The target is the pathogenicity island protein from Staphylococcus.

Target sequence: MTKDELNVYIINFIKYHTLVSFIDLEELFESLHIGYQGDFTFVHVDNENIVLWHGWSMEVINIVGSLLSSKQLELVRTDVTTYVRHGMYLNLPVMTNPFDYSDARWLPVTLKLSDTMNTLLH

Starting minibinder sequence: MKPIYVERGRINLEVLKEMDFTVLDDTEVIMKDGKLILIDKDGKKAVLDKENGLEPDNDPDFRAKKVRVQ

In silico complex, binder last:
């Protein structure tokens, strides 16, 4: 599967589901037989102590990261329960304050299509 | 340059089902002393730990490797 083909699958998946967690993406990757597991951590560009997710390969992080940096996807803050109800979480204190942290914090997020991308697709 | 240790935790959802506990958007989640404490809006609690409902850490010393996005 090419990178462009995977991007289309990710975008269409998020279009159908609207708000998508990293757990939901892992299920998509499994259904497509895409290896995503690794030892890399997905962090926010503004602050490396803001952890979004963990346990992905560099390749998959770069694919989803490119969709975010090109403004095709956006991050939406969500509650920890989004992850816990599916039986997964990060064992880190949850971020409650956007100020600079000396230690890592988990910011639970979902992904949505950007407003521009959502308009172009429907 | 402080090292970051990030672990994924797993919950055995069958154990929650056996406790008759449903996780909703207003469920409070507390991580304390190796336990995961879930509290619903009515005050009902589910306490999970390695002996009941939490899966063992597969790599507790796993060092985070960072990739920035956005």
């Amino acid at each position: 599967m090419t990178k462009d083909e995977l991007n289309v699958y990710i975008i269409n998946f998020i279009k159908y589901h609207t708000l998508v967690s990293f757990i939901d993406l892992e299920e998509l990757f499994e259904s497509l037989h895409i290896g995503y597991q690794g030892d890399f951590t997905f962090v926010h560009v503004d602050n490396e102590n803001i952890v979004l997710w963990h346990g992905w390969s560099m390749e998959v992080i770069n694919i989803v990261g490119s969709l975010l940096s090109s403004k095709q996807l956006e991050l939406v803050r969500t509650d920890v329960t989004t992850y816990v109800r599916h039986g997964m979480y990060l064992n880190l204190p949850v971020m409650t304050n956007p100020f600079d942290y000396s230690d890592a914090r988990w910011l639970p997020v979902t992904l949505k299509l950007s407003d521009t991308m959502n308009t172009l697709l429907h | 340059m402080k090292p970051i240790y990030v672990e994924r935790g797993r919950i055995n959802l069958e154990v929650l089902k056996e406790m008759d506990f449903t996780v909703l958007d207003d469920t409070e989640v507390i991580m304390k002393d190796g336990k995961l404490i879930l509290i619903d809006k009515d005050g009902k609690k589910a306490v999970l730990d390695k002996e009941n409902g939490l899966e063992p850490d597969n790599d507790p010393d796993f060092r985070a490797k960072k990739v920035r996005v956005q």

All structures and outcomes here come from computed models of the interface, not from experiments.

## Round 1: L24P

If L24P is made, the binder is expected to bind the target far worse. The starting design remains the parent, the best design so far, on which each swap is made. Binder Leu24 sits in a loop and only grazes target Thr81, yet with proline there the binder cannot be placed reliably. So slight a contact hardly explains the loss; proline may distort the loop by restricting its backbone.

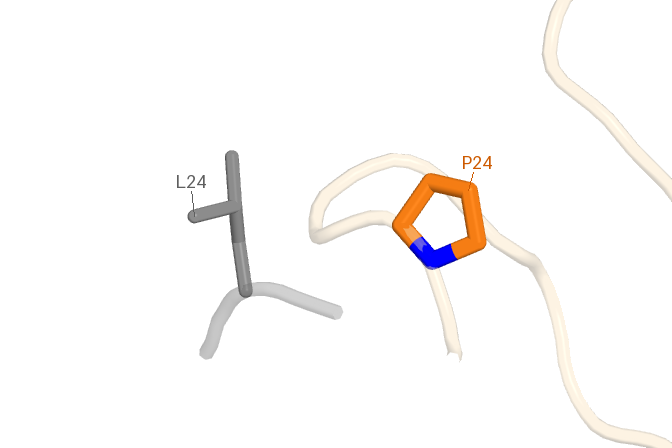
L24P laid onto the parent's pose, with the old side chain gray and the new one orange; target residues, blue in close-ups, are too distant to appear here. Here and below, any dashes link polar atoms that lie close in one sampled model; the discussion ignores those that don't recur across predictions.

## Round 2: K66H

The K66H variant brings no predicted gain or loss and is set aside. On a binder strand, Lys66 forms a salt bridge with target Glu48, whereas histidine only brushes target Thr41. Binder Arg68 also loses its bridge to target Glu48, and binder Val67 leaves target Phe40. The contacts do not explain why this costs so little.

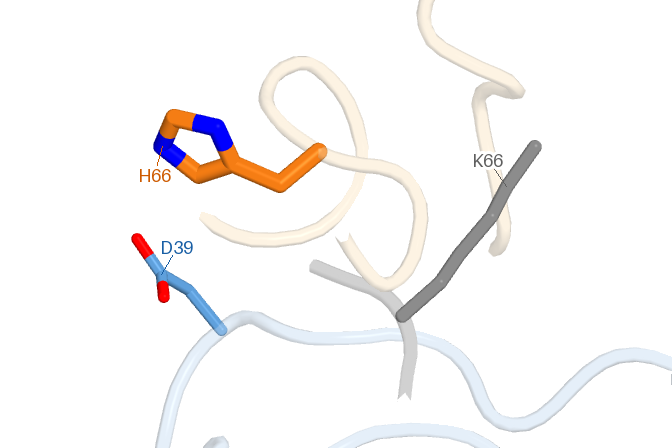
K66H with target Asp39, the parent laid onto the new pose.

## Round 3: L54E

Modelling L54E suggests much poorer binding, so the parent stays. Binder Leu54, on a strand, lightly touches target Tyr89. Glutamate finds no lasting partner, and binder Arg10 loses contact with target Met88. A likely reason is that a charge is costly where leucine helps support a hydrophobic surface.

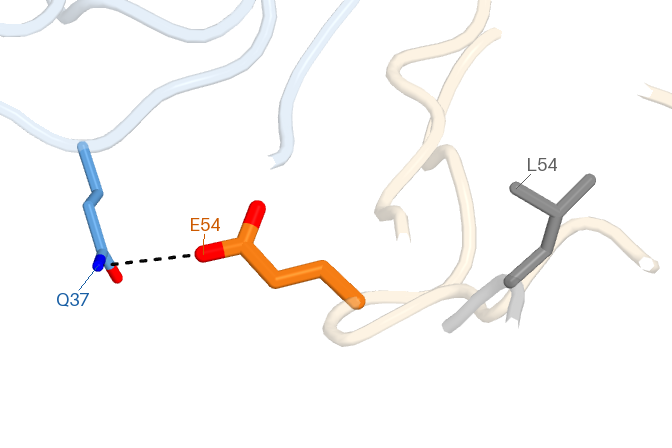
L54E with target Gln37, the parent laid onto the new pose.

## Round 4: I4Q

The I4Q variant is predicted to be as good a binder as the parent and is not kept. Either side chain at this binder loop position rests against target Ala104, so the contact seems not to need a strictly hydrophobic residue. Elsewhere, binder Arg8 gains contact with target Leu90, while binder Arg10 leaves target Met88.

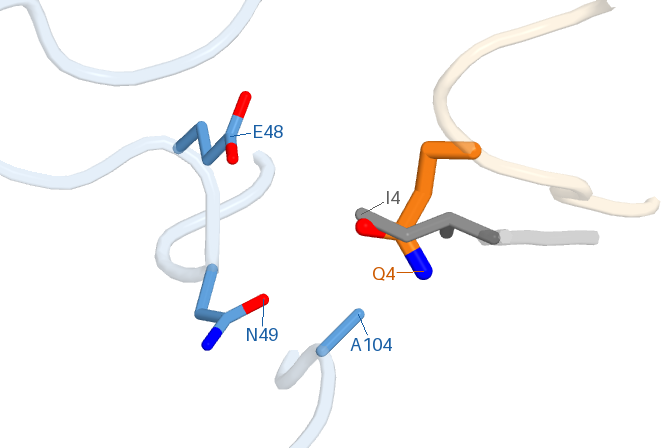
I4Q with target Glu48, Asn49 and Ala104.

## Round 5: D20G

When D20G is introduced, predicted binding holds steady, and the parent is unchanged. Neither aspartate nor glycine in this binder loop engages the target consistently, which probably explains why the charge is dispensable.

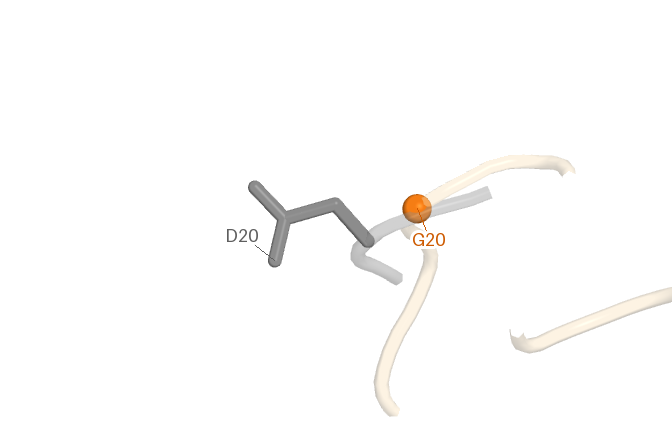
D20G, with no target residue near enough to draw.

## Round 6: D25P

If D25P is made, the binder is expected to bind better, and this variant becomes the parent. Binder loop residue Asp25 forms a salt bridge with target Arg85. Proline gives that up for glancing contacts with target Asp79 and Thr81, and binder Val67 loses contact with target Phe40.

The contacts alone do not account for the gain. Proline may hold the loop in a useful shape, or it may help to remove a negative charge near target Asp79. Compare L24P: the same residue has opposite effects at neighbouring positions.

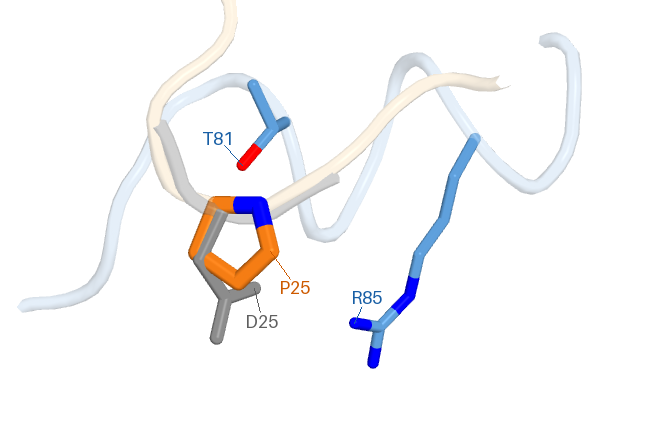
D25P with target Thr81 and Arg85.

## Round 7: K2L

The K2L variant shows no computed gain or loss and is left behind. In this parent, binder loop residue Lys2 only skims target Glu48, and leucine makes no persistent contact, so little appears to be at stake. Binder Val29 picks up contact with target Val84 without evident benefit.

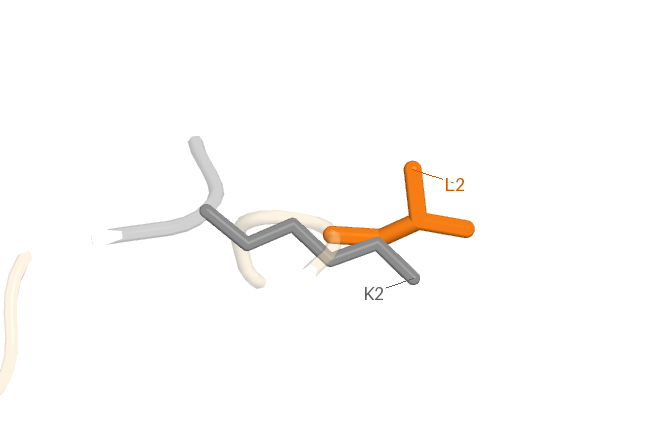
K2L, the parent laid onto the new pose, with no target residue in drawing range.

## Round 8: Q70R

Modelling Q70R suggests unchanged binding, so the parent stays. Gln70, the binder's last residue, makes only marginal contact with target Lys71. Arginine settles on no partner, and the binder shifts on the target. A chain end is often mobile, which may explain the tolerance.

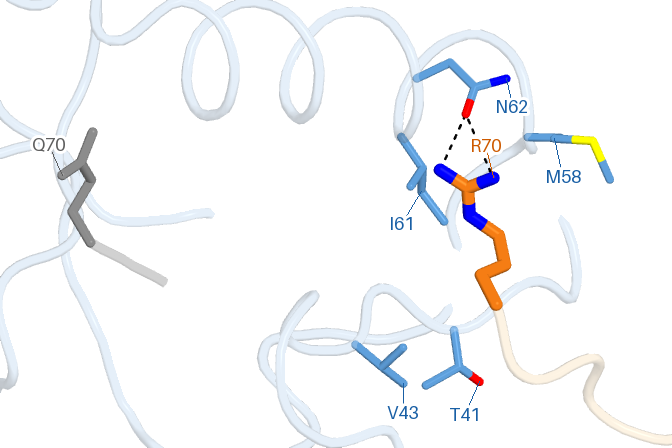
Q70R with target Thr41, Val43, Met58, Ile61 and Asn62, the parent laid onto the new pose.

## Round 9: V67I

The V67I variant is predicted to match the parent and is not carried forward. Binder strand residue Val67 shares a backbone hydrogen bond with target Val43. Isoleucine keeps it, also pairs with the backbone of target Thr41, and nestles against target Phe40, Met58 and Ile61. Binder Phe62 gains contact with target His54 as well. The larger side chain looks suited to its hydrophobic neighbours, but added contacts need not improve a design.

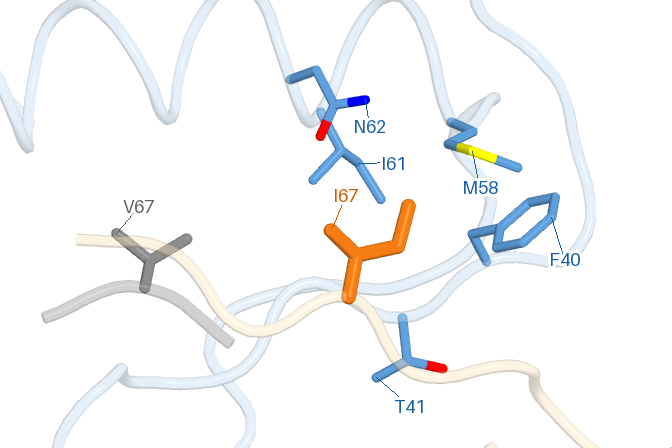
V67I with target Phe40, Thr41, Met58, Ile61 and Asn62, the parent laid onto the new pose.

## Round 10: E7D

When E7D is introduced, computed binding holds steady, and the parent keeps glutamate. Both residues at this binder loop position hydrogen-bond to target Asn91, backbone to backbone, so shortening the side chain plausibly matters little. Binder Val67 also gains contact with target Met58.

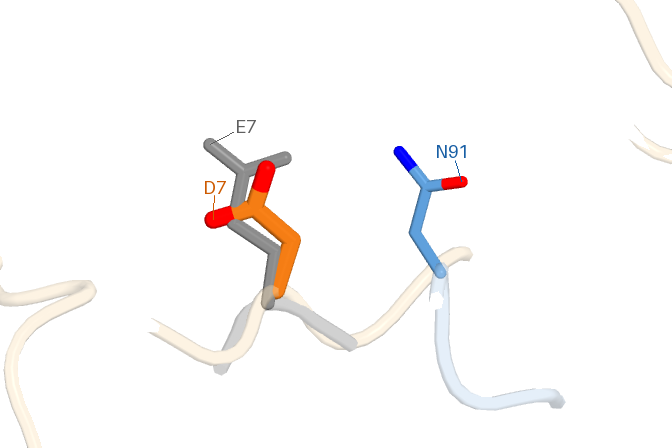
E7D with target Asn91.

## Round 11: G9I

If G9I is made, the binder is expected to bind better, and the swap joins D25P in the parent. Binder strand residue Gly9 pairs with the backbone of target Tyr89 but has no side chain to offer. Isoleucine preserves the pairing and lies against target Tyr89 and Asn91.

Its branched, hydrophobic side chain suits both a strand and an aromatic neighbour. These advantages probably outweigh the contacts lost between binder Arg8 and target Trp53, and between binder Leu54 and target Tyr89.

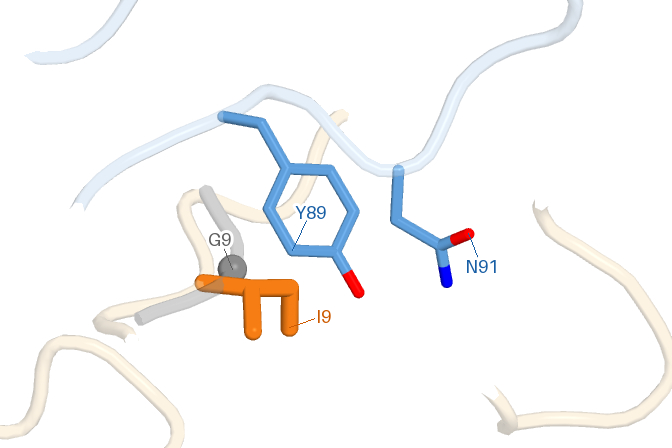
G9I with target Tyr89 and Asn91.

## Round 12: R10L

The R10L variant offers no predicted gain or loss and is not kept. Binder Arg10, on the same strand, only brushes target Gly87 and Met88, while leucine sits more firmly against that methionine. The hydrophobic match is reasonable but apparently adds little.

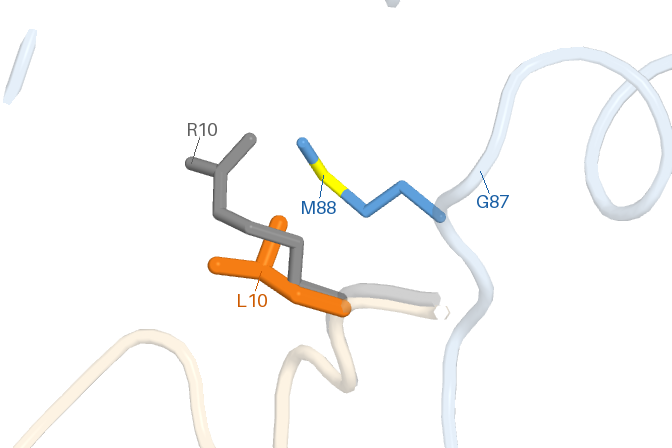
R10L with target Gly87 and Met88.

## Round 13: V23Y

Modelling V23Y suggests far poorer binding, and the swap is dropped. Binder loop residue Val23 fits against Thr81, Val84 and Arg85 on a target helix. Tyrosine holds none of these contacts, and binder Leu24 takes them over, while binder Leu38 loses target Val84. The ring is probably too bulky for the site and forces the loop to rearrange.

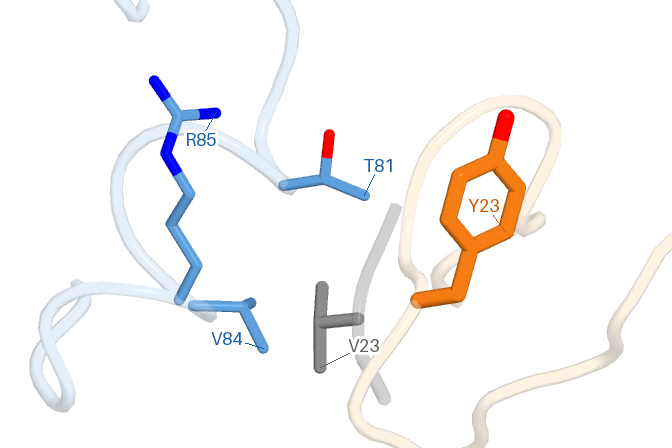
V23Y with target Thr81, Val84 and Arg85.

## Round 14: I11K

The I11K variant is predicted to be a far worse binder than the parent and is discarded. Binder strand residue Ile11 lies against target Val84, Gly87 and Tyr89 and shares a backbone hydrogen bond with that glycine. Lysine loses all of this, and the binder moves.

Binder Val6 leaves target Leu90 and Leu92, and binder Glu7 loses its backbone bond to target Asn91. New contacts from binder Ile4 to target His54 and Leu92 do not compensate. A charge in this hydrophobic patch seems to unseat the whole segment.

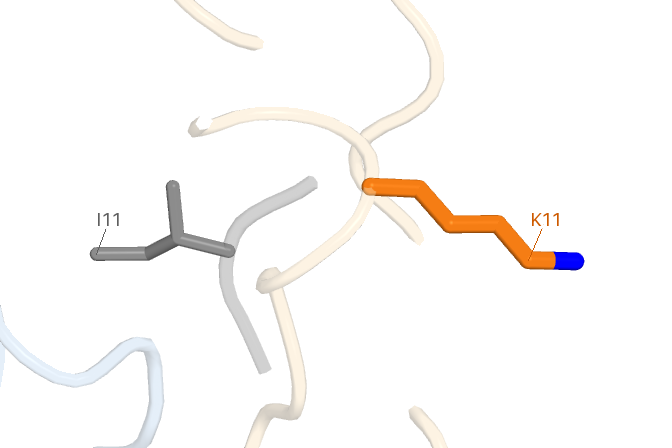
I11K, the parent laid onto the new pose, with no target residue near enough to draw.

## Round 15: F62K

When F62K is introduced, predicted binding improves, and the parent now carries D25P/G9I/F62K. Binder loop residue Phe62 leans on target His54, whereas lysine reaches target Asp39 and forms a salt bridge.

Nearby, binder Lys65 gains a backbone hydrogen bond with target Asp39, and binder Val67 meets target Phe40. Binder Glu7 also settles against target Asn91. The charge pair may help by seating the binder's last strand along the target.

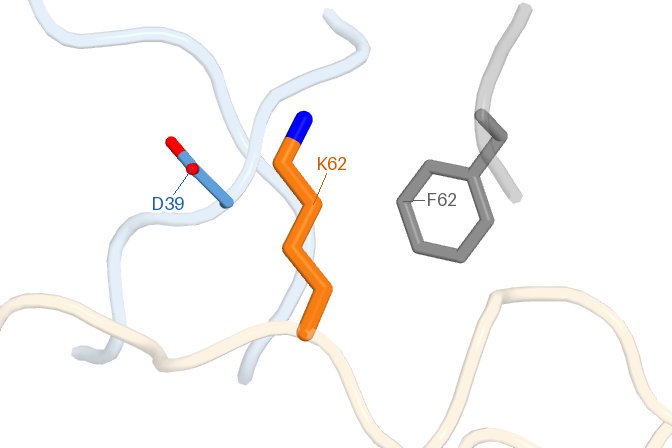
F62K with target Asp39, the previous parent laid onto the new pose.

## Round 16: V23Q

If V23Q is made, the binder is expected to bind worse, so valine stays. Glutamine gives up the loop position's contacts with target Thr81, Val84 and Arg85, and binder Leu24 moves onto the latter pair. Binder Arg8 also replaces Arg10 against target Met88. Glutamine and tyrosine are both longer and more polar than valine, which suggests that this site prefers a compact hydrophobic residue.

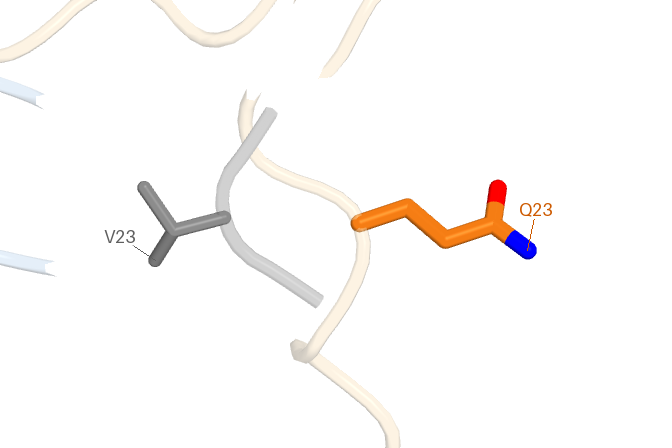
V23Q, the parent laid onto the new pose, with no target residue in drawing range.

## Round 17: K65V

The K65V variant yields no computed gain or loss and is set aside. On the binder's last strand, both lysine and valine pair with the backbone of target Asp39 and Thr41 and rest against target Phe40. The charge therefore seems unnecessary here. Binder Ile4 also gains contact with target Thr41.

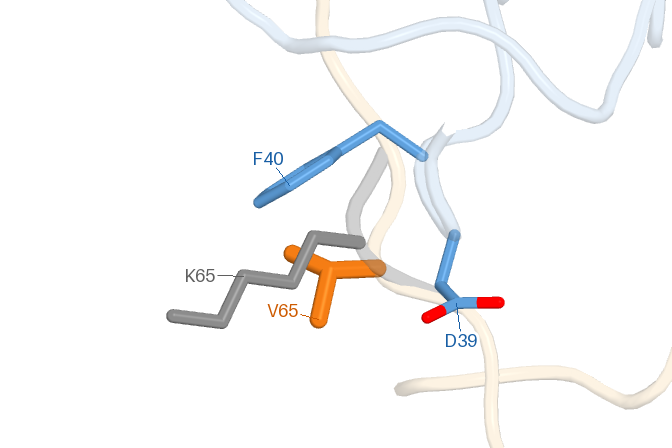
K65V with target Asp39 and Phe40.

## Round 18: L13R

Modelling L13R suggests unchanged binding, and the parent keeps leucine. Binder helix residue Leu13 contacts target Gly87, while arginine instead hydrogen-bonds to the backbone of target Arg85. The exchange appears to be roughly even.

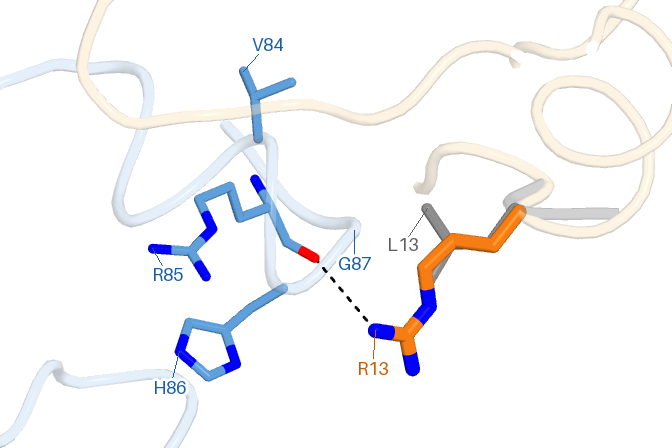
L13R with target Val84, Arg85, His86 and Gly87.

## What the predictions favor

The best design in the series is D25P/G9I/F62K. It is predicted to bind far better than the starting design, and its interface is modelled with confidence.

Final sequence: MKPIYVERIRINLEVLKEMDFTVLPDTEVIMKDGKLILIDKDGKKAVLDKENGLEPDNDPDKRAKKVRVQ

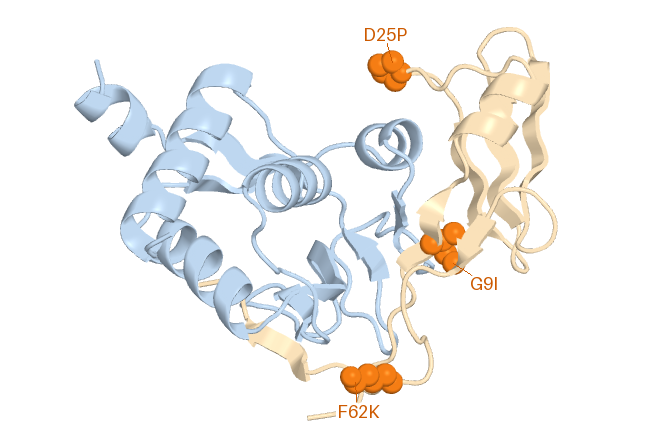
The whole final complex, with the target pale blue, the binder pale orange and side chains that differ from the start as orange spheres.

The predictions favor a binder that pairs its backbone with two stretches of the target. At the first, binder Glu7, Ile9 and Ile11 bond to target Asn91, Tyr89 and Gly87, respectively. Branched hydrophobic side chains are favored at binder positions 9 and 11, while positions 7, 10 and 13 tolerate the swaps tried. Binder Val6 covers target His54, Leu90 and Leu92, and binder Arg8 bridges to target Glu26, though neither position is varied here.

At the second stretch, binder Lys65, Val67 and Val69 pair with the target backbone from Asp39 to Val45. Valine and isoleucine serve equally at binder position 67, facing target Phe40, Met58 and Ile61. Lysine is favored over phenylalanine at binder position 62, near target Asp39, whereas the lysines at binder positions 65 and 66 each appear replaceable.

Against target Thr81, Val84 and Arg85, the models favor a binder loop with a compact valine at 23, leucine at 24 and proline at 25. They argue against larger, more polar side chains at binder position 23, proline at 24, and charged residues in place of the binder's hydrophobic Ile11 and Leu54.